# Mutating a minibinder against a Listeriaceae DUF4240 protein

The target is a DUF4240 domain-containing protein from Listeriaceae.

Target sequence: MHKQKFWKIIHTCVKRSKGDIELYEEQLEKQLNKLTIDNLIKWQLIFDEYHELSKSERLWAAAYLLNDGASDDGFDYFRAWLISHGEDIFLKVVADPDMLGTLISADIETLDEDFLGEFEEIMYVASYVYAEKTGDDDDEQFFNACEQFALTDHEKKEISQDVKLPEALDWDEDSNLALIFPQIAALKGEDA

Starting binder sequence: SEEEKEEDRIYNARMINFNLSFLIIQYRRALVQFGGDEEAALAAIKDVIEDFIKMLEDIAKQAQ

Predicted complex (target, then binder):
Amino acid sequence: MHKQKFWKIIHTCVKRSKGDIELYEEQLEKQLNKLTIDNLIKWQLIFDEYHELSKSERLWAAAYLLNDGASDDGFDYFRAWLISHGEDIFLKVVADPDMLGTLISADIETLDEDFLGEFEEIMYVASYVYAEKTGDDDDEQFFNACEQFALTDHEKKEISQDVKLPEALDWDEDSNLALIFPQIAALKGEDA
Amino acid sequence: SEEEKEEDRIYNARMINFNLSFLIIQYRRALVQFGGDEEAALAAIKDVIEDFIKMLEDIAKQAQ
Repeated sequence: MHKQKFWKIIHTCVKRSKGDIELYEEQLEKQLNKLTIDNLIKWQLIFDEYHELSKSERLWAAAYLLNDGASDDGFDYFRAWLISHGEDIFLKVVADPDMLGTLISADIETLDEDFLGEFEEIMYVASYVYAEKTGDDDDEQFFNACEQFALTDHEKKEISQDVKLPEALDWDEDSNLALIFPQIAALKGEDA
Repeated sequence: SEEEKEEDRIYNARMINFNLSFLIIQYRRALVQFGGDEEAALAAIKDVIEDFIKMLEDIAKQAQ
């Protein structure tokens, strides 16, 4: 399992879901079921690496503006949602969070509201597939297996090379985020 | 299949739209950075322009 196959699976889900979160989850389950158990674990490790590397205060502030708040958990679900859009969109928005306004503006008429800005379930689909393959309905065994495996330093470096973080931002809930993120503000009908 | 072709067409249109918007935003930012100098702004985003053209070429090849 390599990052190219990881993103190929994601891109298949994007194409076949047509903006519907349930179709996305169903398609991802189908794709992951084709993997061996070892490749399923590696798929999750690659997902987790991109997910962890995408953290930034500027991205969190953008999520906060978009969703009218972003707890620690809400920000986790937001970054998972970005990964679900595919490699190109994920990498560009992580590097330039205001591009989120462009992404949503393009999709606003077709995207399910339940599929906007948060996608918690994508973080667990691989655990459900693991349970099906092993006959064990305890998803903690999958995440324990993931913890005992690791990406090599080379694999981690290949992933980290892709991810460019945005400029640092010192912000809080009183900051004028509409001035910082004019594309997101325009989407929400707020003045920059 | 015809369904897969329609899915590809929708996906490609979405990617064109997003990447065109990205290009336009990068150009506008470069114009501000270079005081309205269009030649300097275009030179500053040359790689973004080339990446967009390559994406369009790849999509055009899929239609053949």

Every structure and every effect on binding described here comes from computation, not from experiment.

Design 1. The starting binder receives Met15Phe, Ser21Asn, Phe22Ile and Arg29Lys, and is predicted to bind much worse. All four sites lie on its first helix. Originally, Met15 rests on target Asp88 and Ile89, Ser21 grazes target Met99 and Thr102, Phe22 lies against target Lys92 and Met99, and Arg29 forms a salt bridge with target Asp96. The variant cannot be placed reliably on the target, so no single mutation can be blamed. The starting binder remains the current lead.

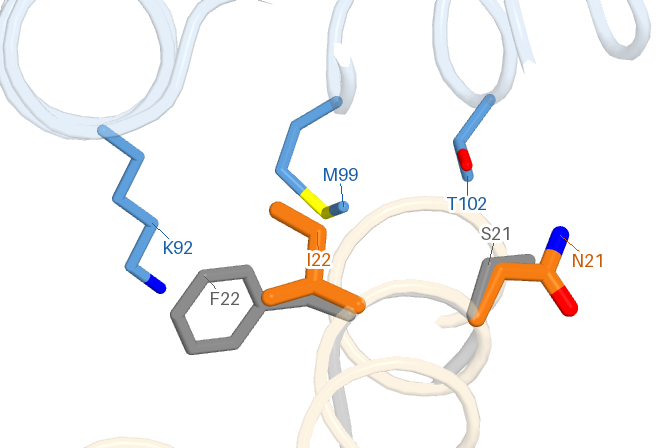
Phe22Ile and Ser21Asn near target Lys92, Met99 and Thr102, with old side chains in gray, new ones in orange and target residues in blue. Each close-up shows one of several predicted models, with close polar atoms joined by dashes; a bond that most other predictions lack is treated as absent in the text.

Design 2. With Met15Gln and Ile25Thr, predicted affinity is essentially unchanged. Gln15 makes only faint contact with target Asp88 and Ile89, where methionine packed. Thr25 keeps isoleucine's contact with target Met99 and uses its hydroxyl to hydrogen-bond to target Gln183. A loss and a gain may be cancelling, or both may be minor. Neither mutation is kept.

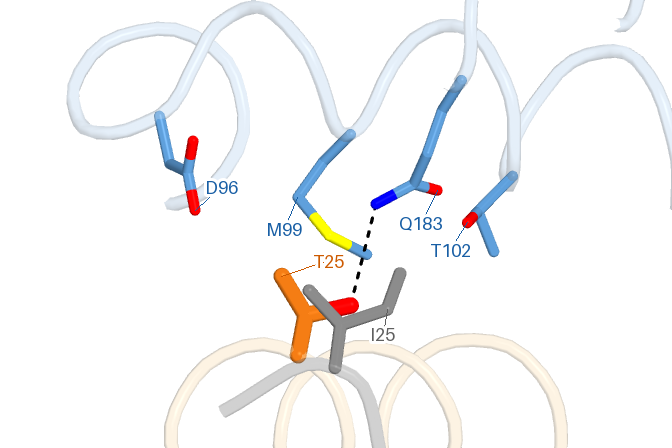
Ile25Thr beside target Asp96, Met99, Thr102 and Gln183.

Design 3. Ile10Trp and Arg14Met together are predicted to bind better. Ile10 had no stable contact, whereas the broad tryptophan ring reaches target Val14, Lys18 and Gly19. Binder Met14 gives up arginine's hydrogen bond to target His85 and salt bridge to target Asp107, and settles against target Val14. The new packing plausibly outweighs those polar contacts, which must compete with water. This becomes the current lead.

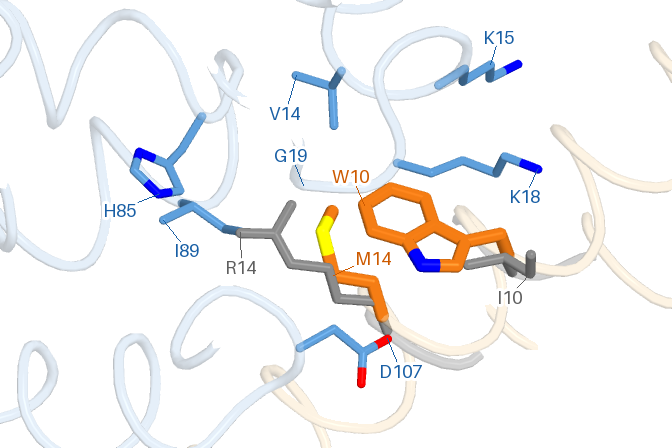
Arg14Met and Ile10Trp with target Val14, Lys18, Gly19, His85 and Asp107.

Design 4. Phe18Leu with Phe34Asn is predicted to be tolerated, with no clear change. Binder Phe18 sits among target Ile89, Lys92, Val93, Thr102 and Leu103, and the smaller leucine retains only Leu103. Elsewhere, binder Phe22 also reaches target Leu103, and binder Glu4 and Glu7 form salt bridges with target Arg16, which may compensate. Binder position 34 stays off the interface. The current lead stands.

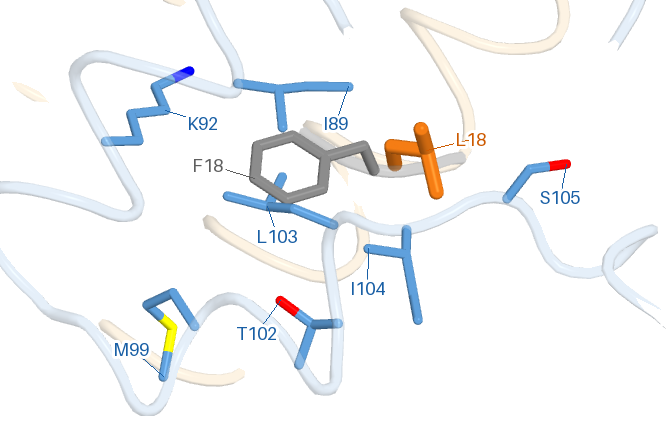
Phe18Leu among target Ile89, Lys92, Met99, Thr102 and Leu103.

Design 5. Phe18Ala and Ile25Leu make predicted affinity fall sharply. Leu25 touches target Met99 and Gln183 just as isoleucine did, which points suspicion at binder position 18. Like leucine before it, Ala18 reaches only target Leu103, but a lone methyl group probably leaves too much of this hydrophobic patch uncovered. Binder Met15 also loses target Ile89, and binder Gln26 its hydrogen bond to target Asp96. Both mutations are dropped.

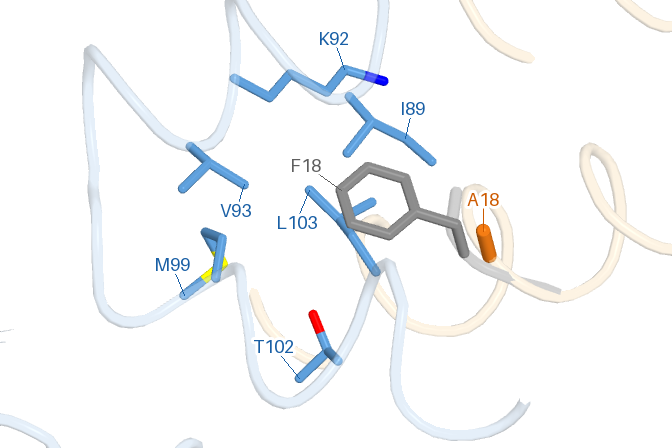
Phe18Ala with target Ile89, Lys92, Val93 and Leu103.

Design 6. The calculation disfavors Glu3Tyr combined with Ser21Met. Neither residue at binder position 3 makes a lasting contact, and Met21 rests on target Thr102 as serine did. The longer side chain gains no new partner and may be awkward to accommodate, though the contacts do not explain the decline. The current lead is unchanged.

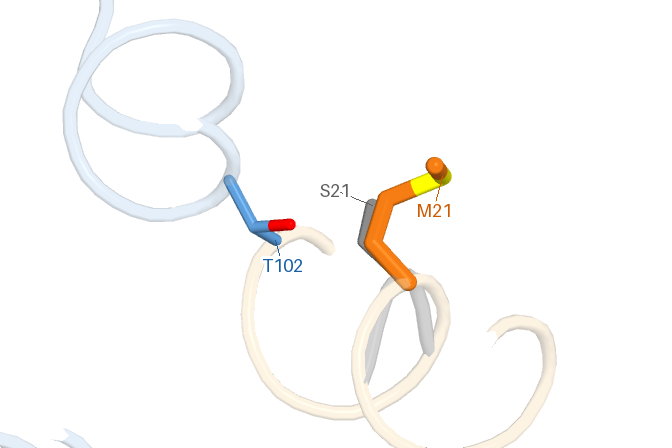
Ser21Met next to target Thr102.

Design 7. Ser21Ala, Phe22Met, Glu39Gly and Glu50Asp are, as a set, predicted to be advantageous. Ala21 still meets target Thr102, and Met22 still meets target Lys92 and Met99. Binder positions 39 and 50, on the second helix, make no stable contact, and binder Gln26 loses its hydrogen bond to target Asp96. Contacts therefore do not account for the gain. Alanine's preference for helices and methionine's flexibility may help. All four mutations enter the current lead.

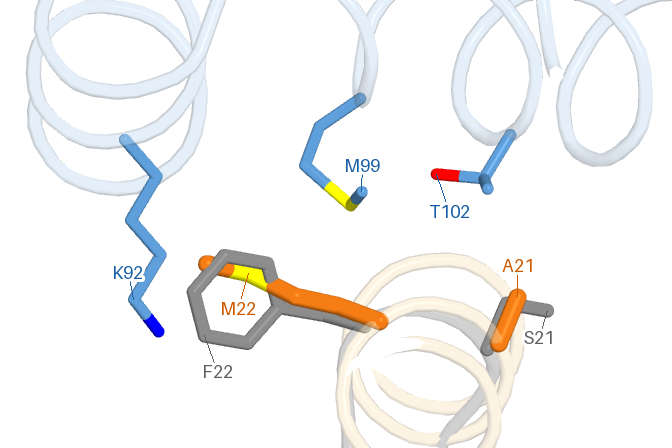
Phe22Met and Ser21Ala facing target Lys92, Met99 and Thr102.

Design 8. Predicted affinity rises with Trp10Tyr and Ile25Ala. Tyr10 lets go of target Val14, stays against target Lys18, and adds a hydrogen bond to the backbone of target Gly19. Ala25 preserves the contacts with target Met99 and Gln183 using less bulk. Meanwhile, binder Glu6 meets target Lys18, binder Glu7 pairs with target Arg16, and binder Gln26 regains target Asp96. The helix may seat better overall, and this design becomes the current lead.

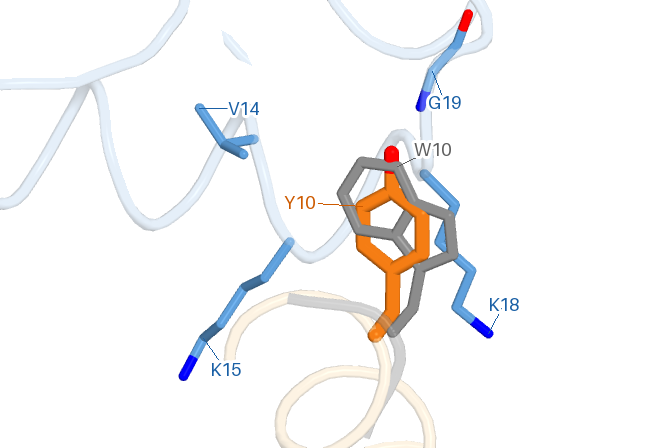
Trp10Tyr with target Val14, Lys15, Lys18 and Gly19.

Design 9. The variant carrying Glu7Arg and Ala21Tyr is predicted to bind worse. Binder position 7 still lies against target Lys15 and Arg16, but its salt bridge to Arg16 gives way to two positive charges close together, a likely penalty. Tyr21 extends from target Thr102 to target Ala106, yet the added contact does not rescue the pair. Neither mutation is retained.

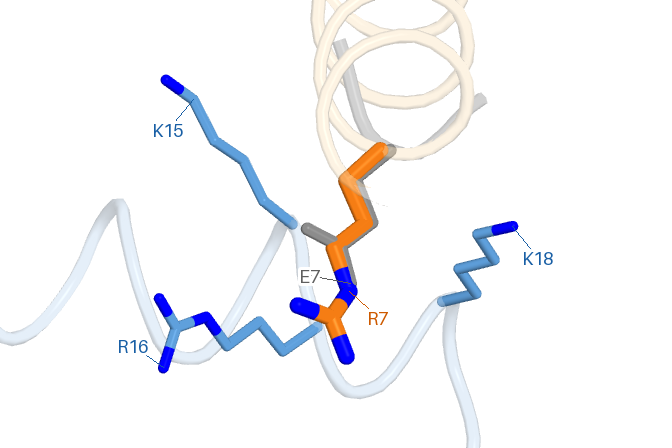
Glu7Arg near target Lys15, Arg16 and Lys18.

Design 10. Glu6Trp with Arg29Thr is predicted to be severely damaging. Trp6 can lie against target Lys18 but cannot replace the salt bridge that glutamate makes there in the current lead. Thr29, short and uncharged, loses target Asp96 altogether. Removing a charge pair from each end of the interface probably explains the drop, though their shares are unknown. Both mutations are discarded.

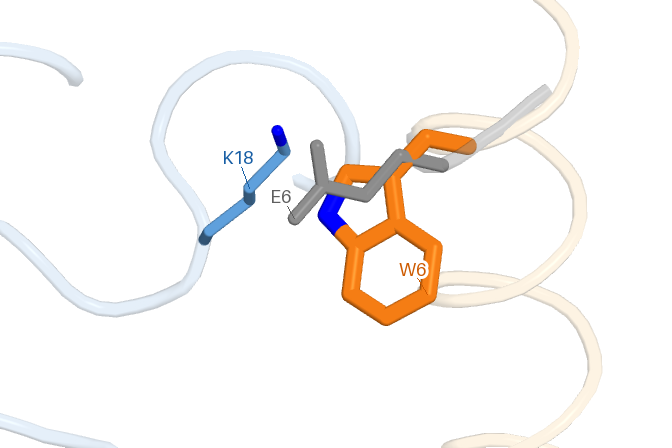
Glu6Trp beside target Lys18.

Design 11. Glu6Lys and Ala25Ser lower predicted affinity. Lys6 has the same charge as target Lys18 and hardly meets it, so the salt bridge disappears. Ser25 keeps target Met99 and Gln183 and adds a hydrogen bond to the latter. As with threonine in design 2, that bond comes with no net gain, and the charge reversal seems the likelier cost. The current lead stays.

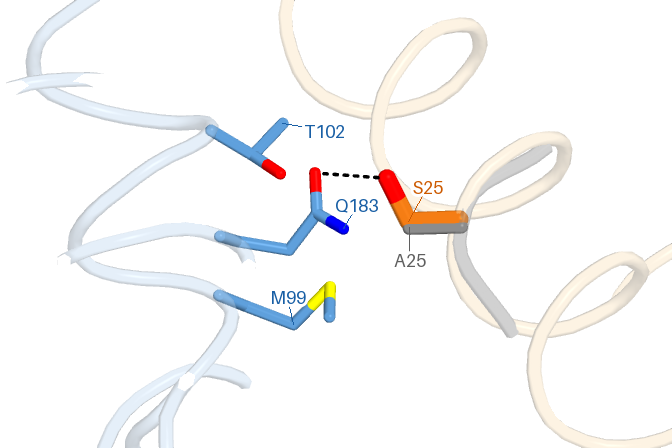
Ala25Ser with target Met99, Thr102 and Gln183.

Design 12. Tyr11Ile plus Phe18Glu is strongly disfavored by the calculation. In the current lead, binder Tyr11 covers target His11, Val14 and Lys15, while binder Phe18 contacts target Ile89, Lys92, Val93, Met99 and Leu103. No dependable binding arrangement emerges for the variant. Putting a carboxylate on a largely hydrophobic patch should be costly, and losing the tyrosine ring may add to that. Neither mutation carries forward.

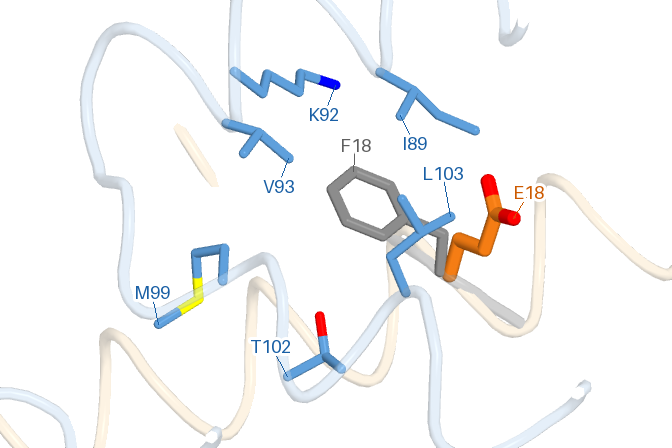
Phe18Glu, laid onto the earlier design's pose, among target Ile89, Lys92, Val93, Met99 and Leu103.

Design 13. Glu7Leu and Tyr10Ile leave predicted affinity about where it was. Leu7 forfeits the salt bridge to target Arg16 but packs along target Lys15, Arg16 and Lys18, whose side chains have nonpolar stems. Ile10 makes no stable contact, and binder Glu6 loses target Lys18. Binder Glu4 takes over the pairing with target Arg16, suggesting that this end of the helix has interchangeable ways to engage. The current lead is retained.

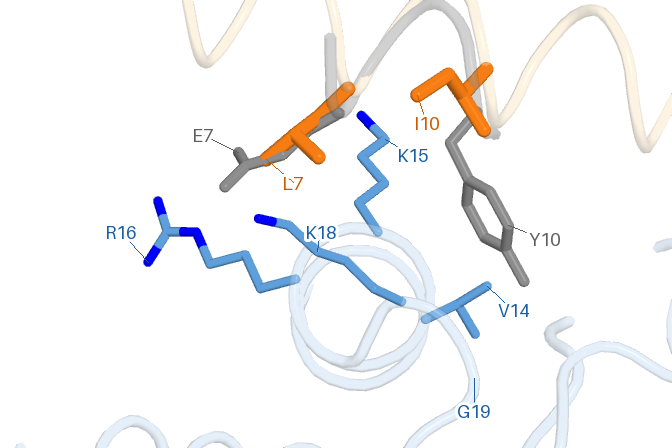
Glu7Leu and Tyr10Ile with target Lys15, Arg16, Lys18 and Gly19.

Design 14. With Ala25Lys and Gln26Val, the binder is predicted to bind far worse. Lys25 forms salt bridges with target Asp96 and Asp98 while still touching target Met99 and Gln183. Val26, however, loses glutamine's hydrogen bond to target Asp96 and its contact with target Met99, and binder Glu6 parts from target Lys18. New salt bridges thus guarantee nothing: lysine's bulk or valine's poor fit in helices may outweigh them. Both mutations are set aside.

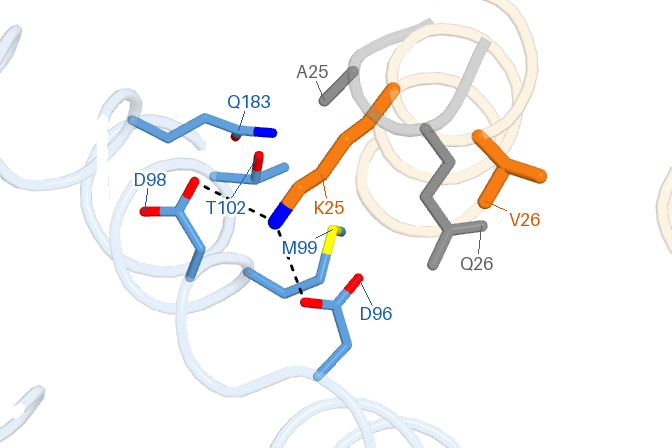
Ala25Lys and Gln26Val near target Asp96, Asp98, Met99 and Gln183.

Design 15. Met14Gln and Met22Ile bring a large fall in predicted affinity. Binder Met14 packed against target Val14 and Ile89, whereas the polar glutamine only brushes target Asp107. The branched Ile22 keeps target Met99 but trades target Lys92 for Thr102. Binder Glu6 and Tyr10 also lose their polar links to target Lys18 and Gly19, so altered packing may shift the helix. Both methionines stay.

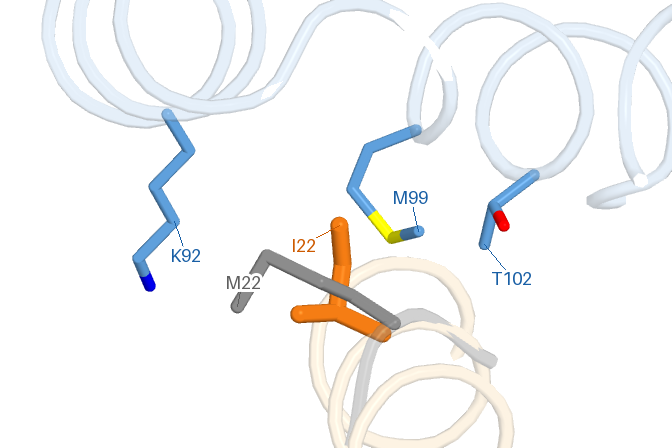
Met22Ile with target Lys92, Met99 and Thr102.

Design 16. The combination of Glu7Gln, Met15Tyr, Ala21Leu and Gln26Asn is predicted to be highly damaging. No trustworthy complex is obtained, so only the old contacts are known: target Lys15 and Arg16 for Glu7, Asp88 and Ile89 for Met15, Thr102 for Ala21, and Asp96 and Met99 for Gln26. As in design 1, binder position 15 turns aromatic and position 21 grows, which hints at crowding without establishing it. Nothing is adopted.

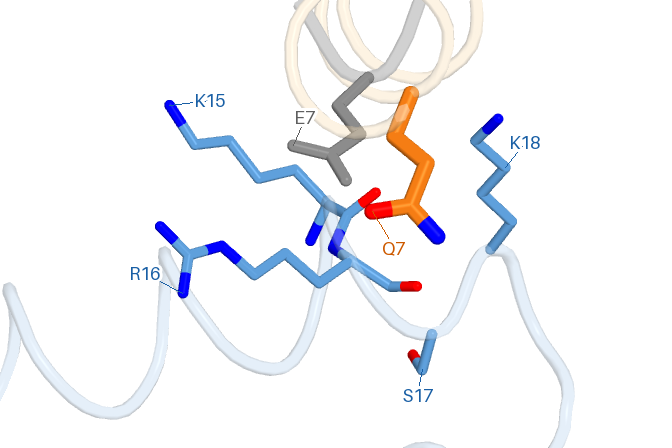
Glu7Gln, laid onto the earlier design's pose, near target Lys15, Arg16 and Lys18.

Design 17. The calculation disfavors Glu6Val paired with Gln26His. Val6 loses the salt bridge and scarcely reaches target Lys18. His26 only skims target Asp96 and Met99, perhaps because its rigid ring cannot reproduce the reach of glutamine's amide. Either loss could contribute, and the current lead holds.

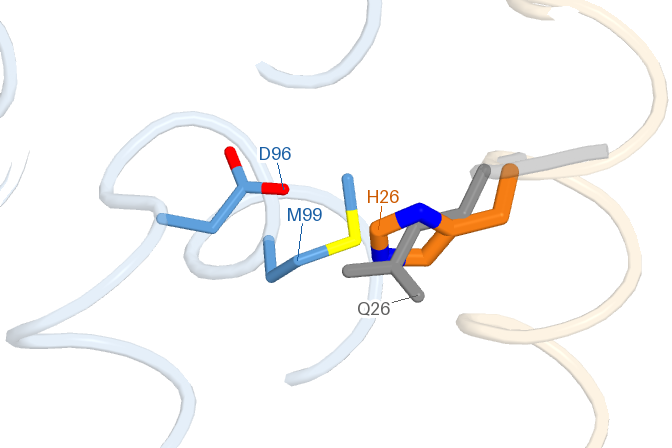
Gln26His beside target Asp96 and Met99.

Design 18. Predicted affinity falls steeply with Tyr10Glu, Ala21Ser, Ala25Ile and Lys46Glu. Despite its complementary charge, Glu10 makes little contact with target Lys18 and lacks tyrosine's hydrogen bond to target Gly19. Ser21 and Ile25 restore the starting residues with the same partners as the alanines, and binder position 46 is off the interface. Binder Glu6 and Glu7 both lose their salt bridges, suggesting a broader loosening. None of the four is kept.

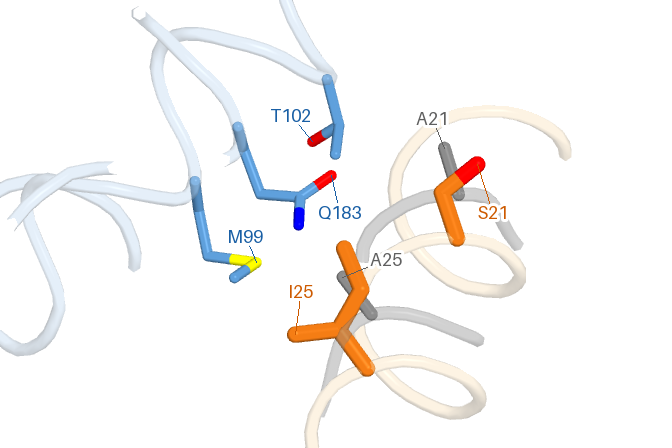
Ala25Ile and Ala21Ser facing target Met99, Thr102 and Gln183.

The best binder overall is design 8, which carries Ile10Tyr, Arg14Met, Ser21Ala, Phe22Met, Ile25Ala, Glu39Gly and Glu50Asp. It is predicted to bind far better than the starting binder, and its interface is modelled with confidence.

Final binder sequence: SEEEKEEDRYYNAMMINFNLAMLIAQYRRALVQFGGDEGAALAAIKDVIDDFIKMLEDIAKQAQ

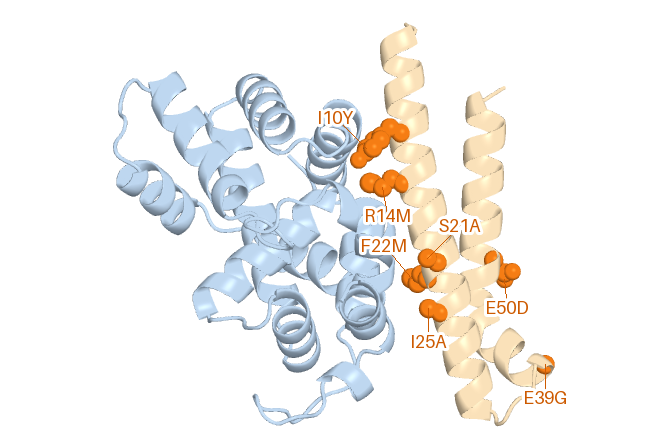
The whole final complex, with the target in pale blue, the binder in pale orange and side chains that differ from the start as orange spheres.

For this target, the predictions favor one long helix with a hydrophobic middle and charged ends. Binder position 18 needs a sizeable nonpolar side chain for the patch around target Ile89, Val93 and Leu103: phenylalanine or leucine serves, while designs with alanine or glutamate fare badly. Methionines at binder positions 14, 15 and 22 flank it, covering target Val14, Ile89, Lys92 and Met99, with glutamine tolerated at 15. Alanine is favored at binder positions 21 and 25, opposite target Thr102, Met99 and Gln183.

Toward the start of the helix, the calculations favor acidic residues facing target Lys15, Arg16 and Lys18, supplied by binder Glu6, Glu7 and Asp8. Binder Tyr10 and Tyr11 pack alongside, although leucine at 7 with isoleucine at 10 does about as well. Further along, binder Asn19 hydrogen-bonds to target Asp88 and Lys92 but is never varied, and binder Gln26 and Arg29 engage target Asp96.

The predictions argue against positive charge at binder positions 6 and 7, aromatic rings at 15, bulk at 21, isoleucine at 22, and replacing Gln26 or Arg29. Because every design changes several residues at once, these preferences are inferences from combinations.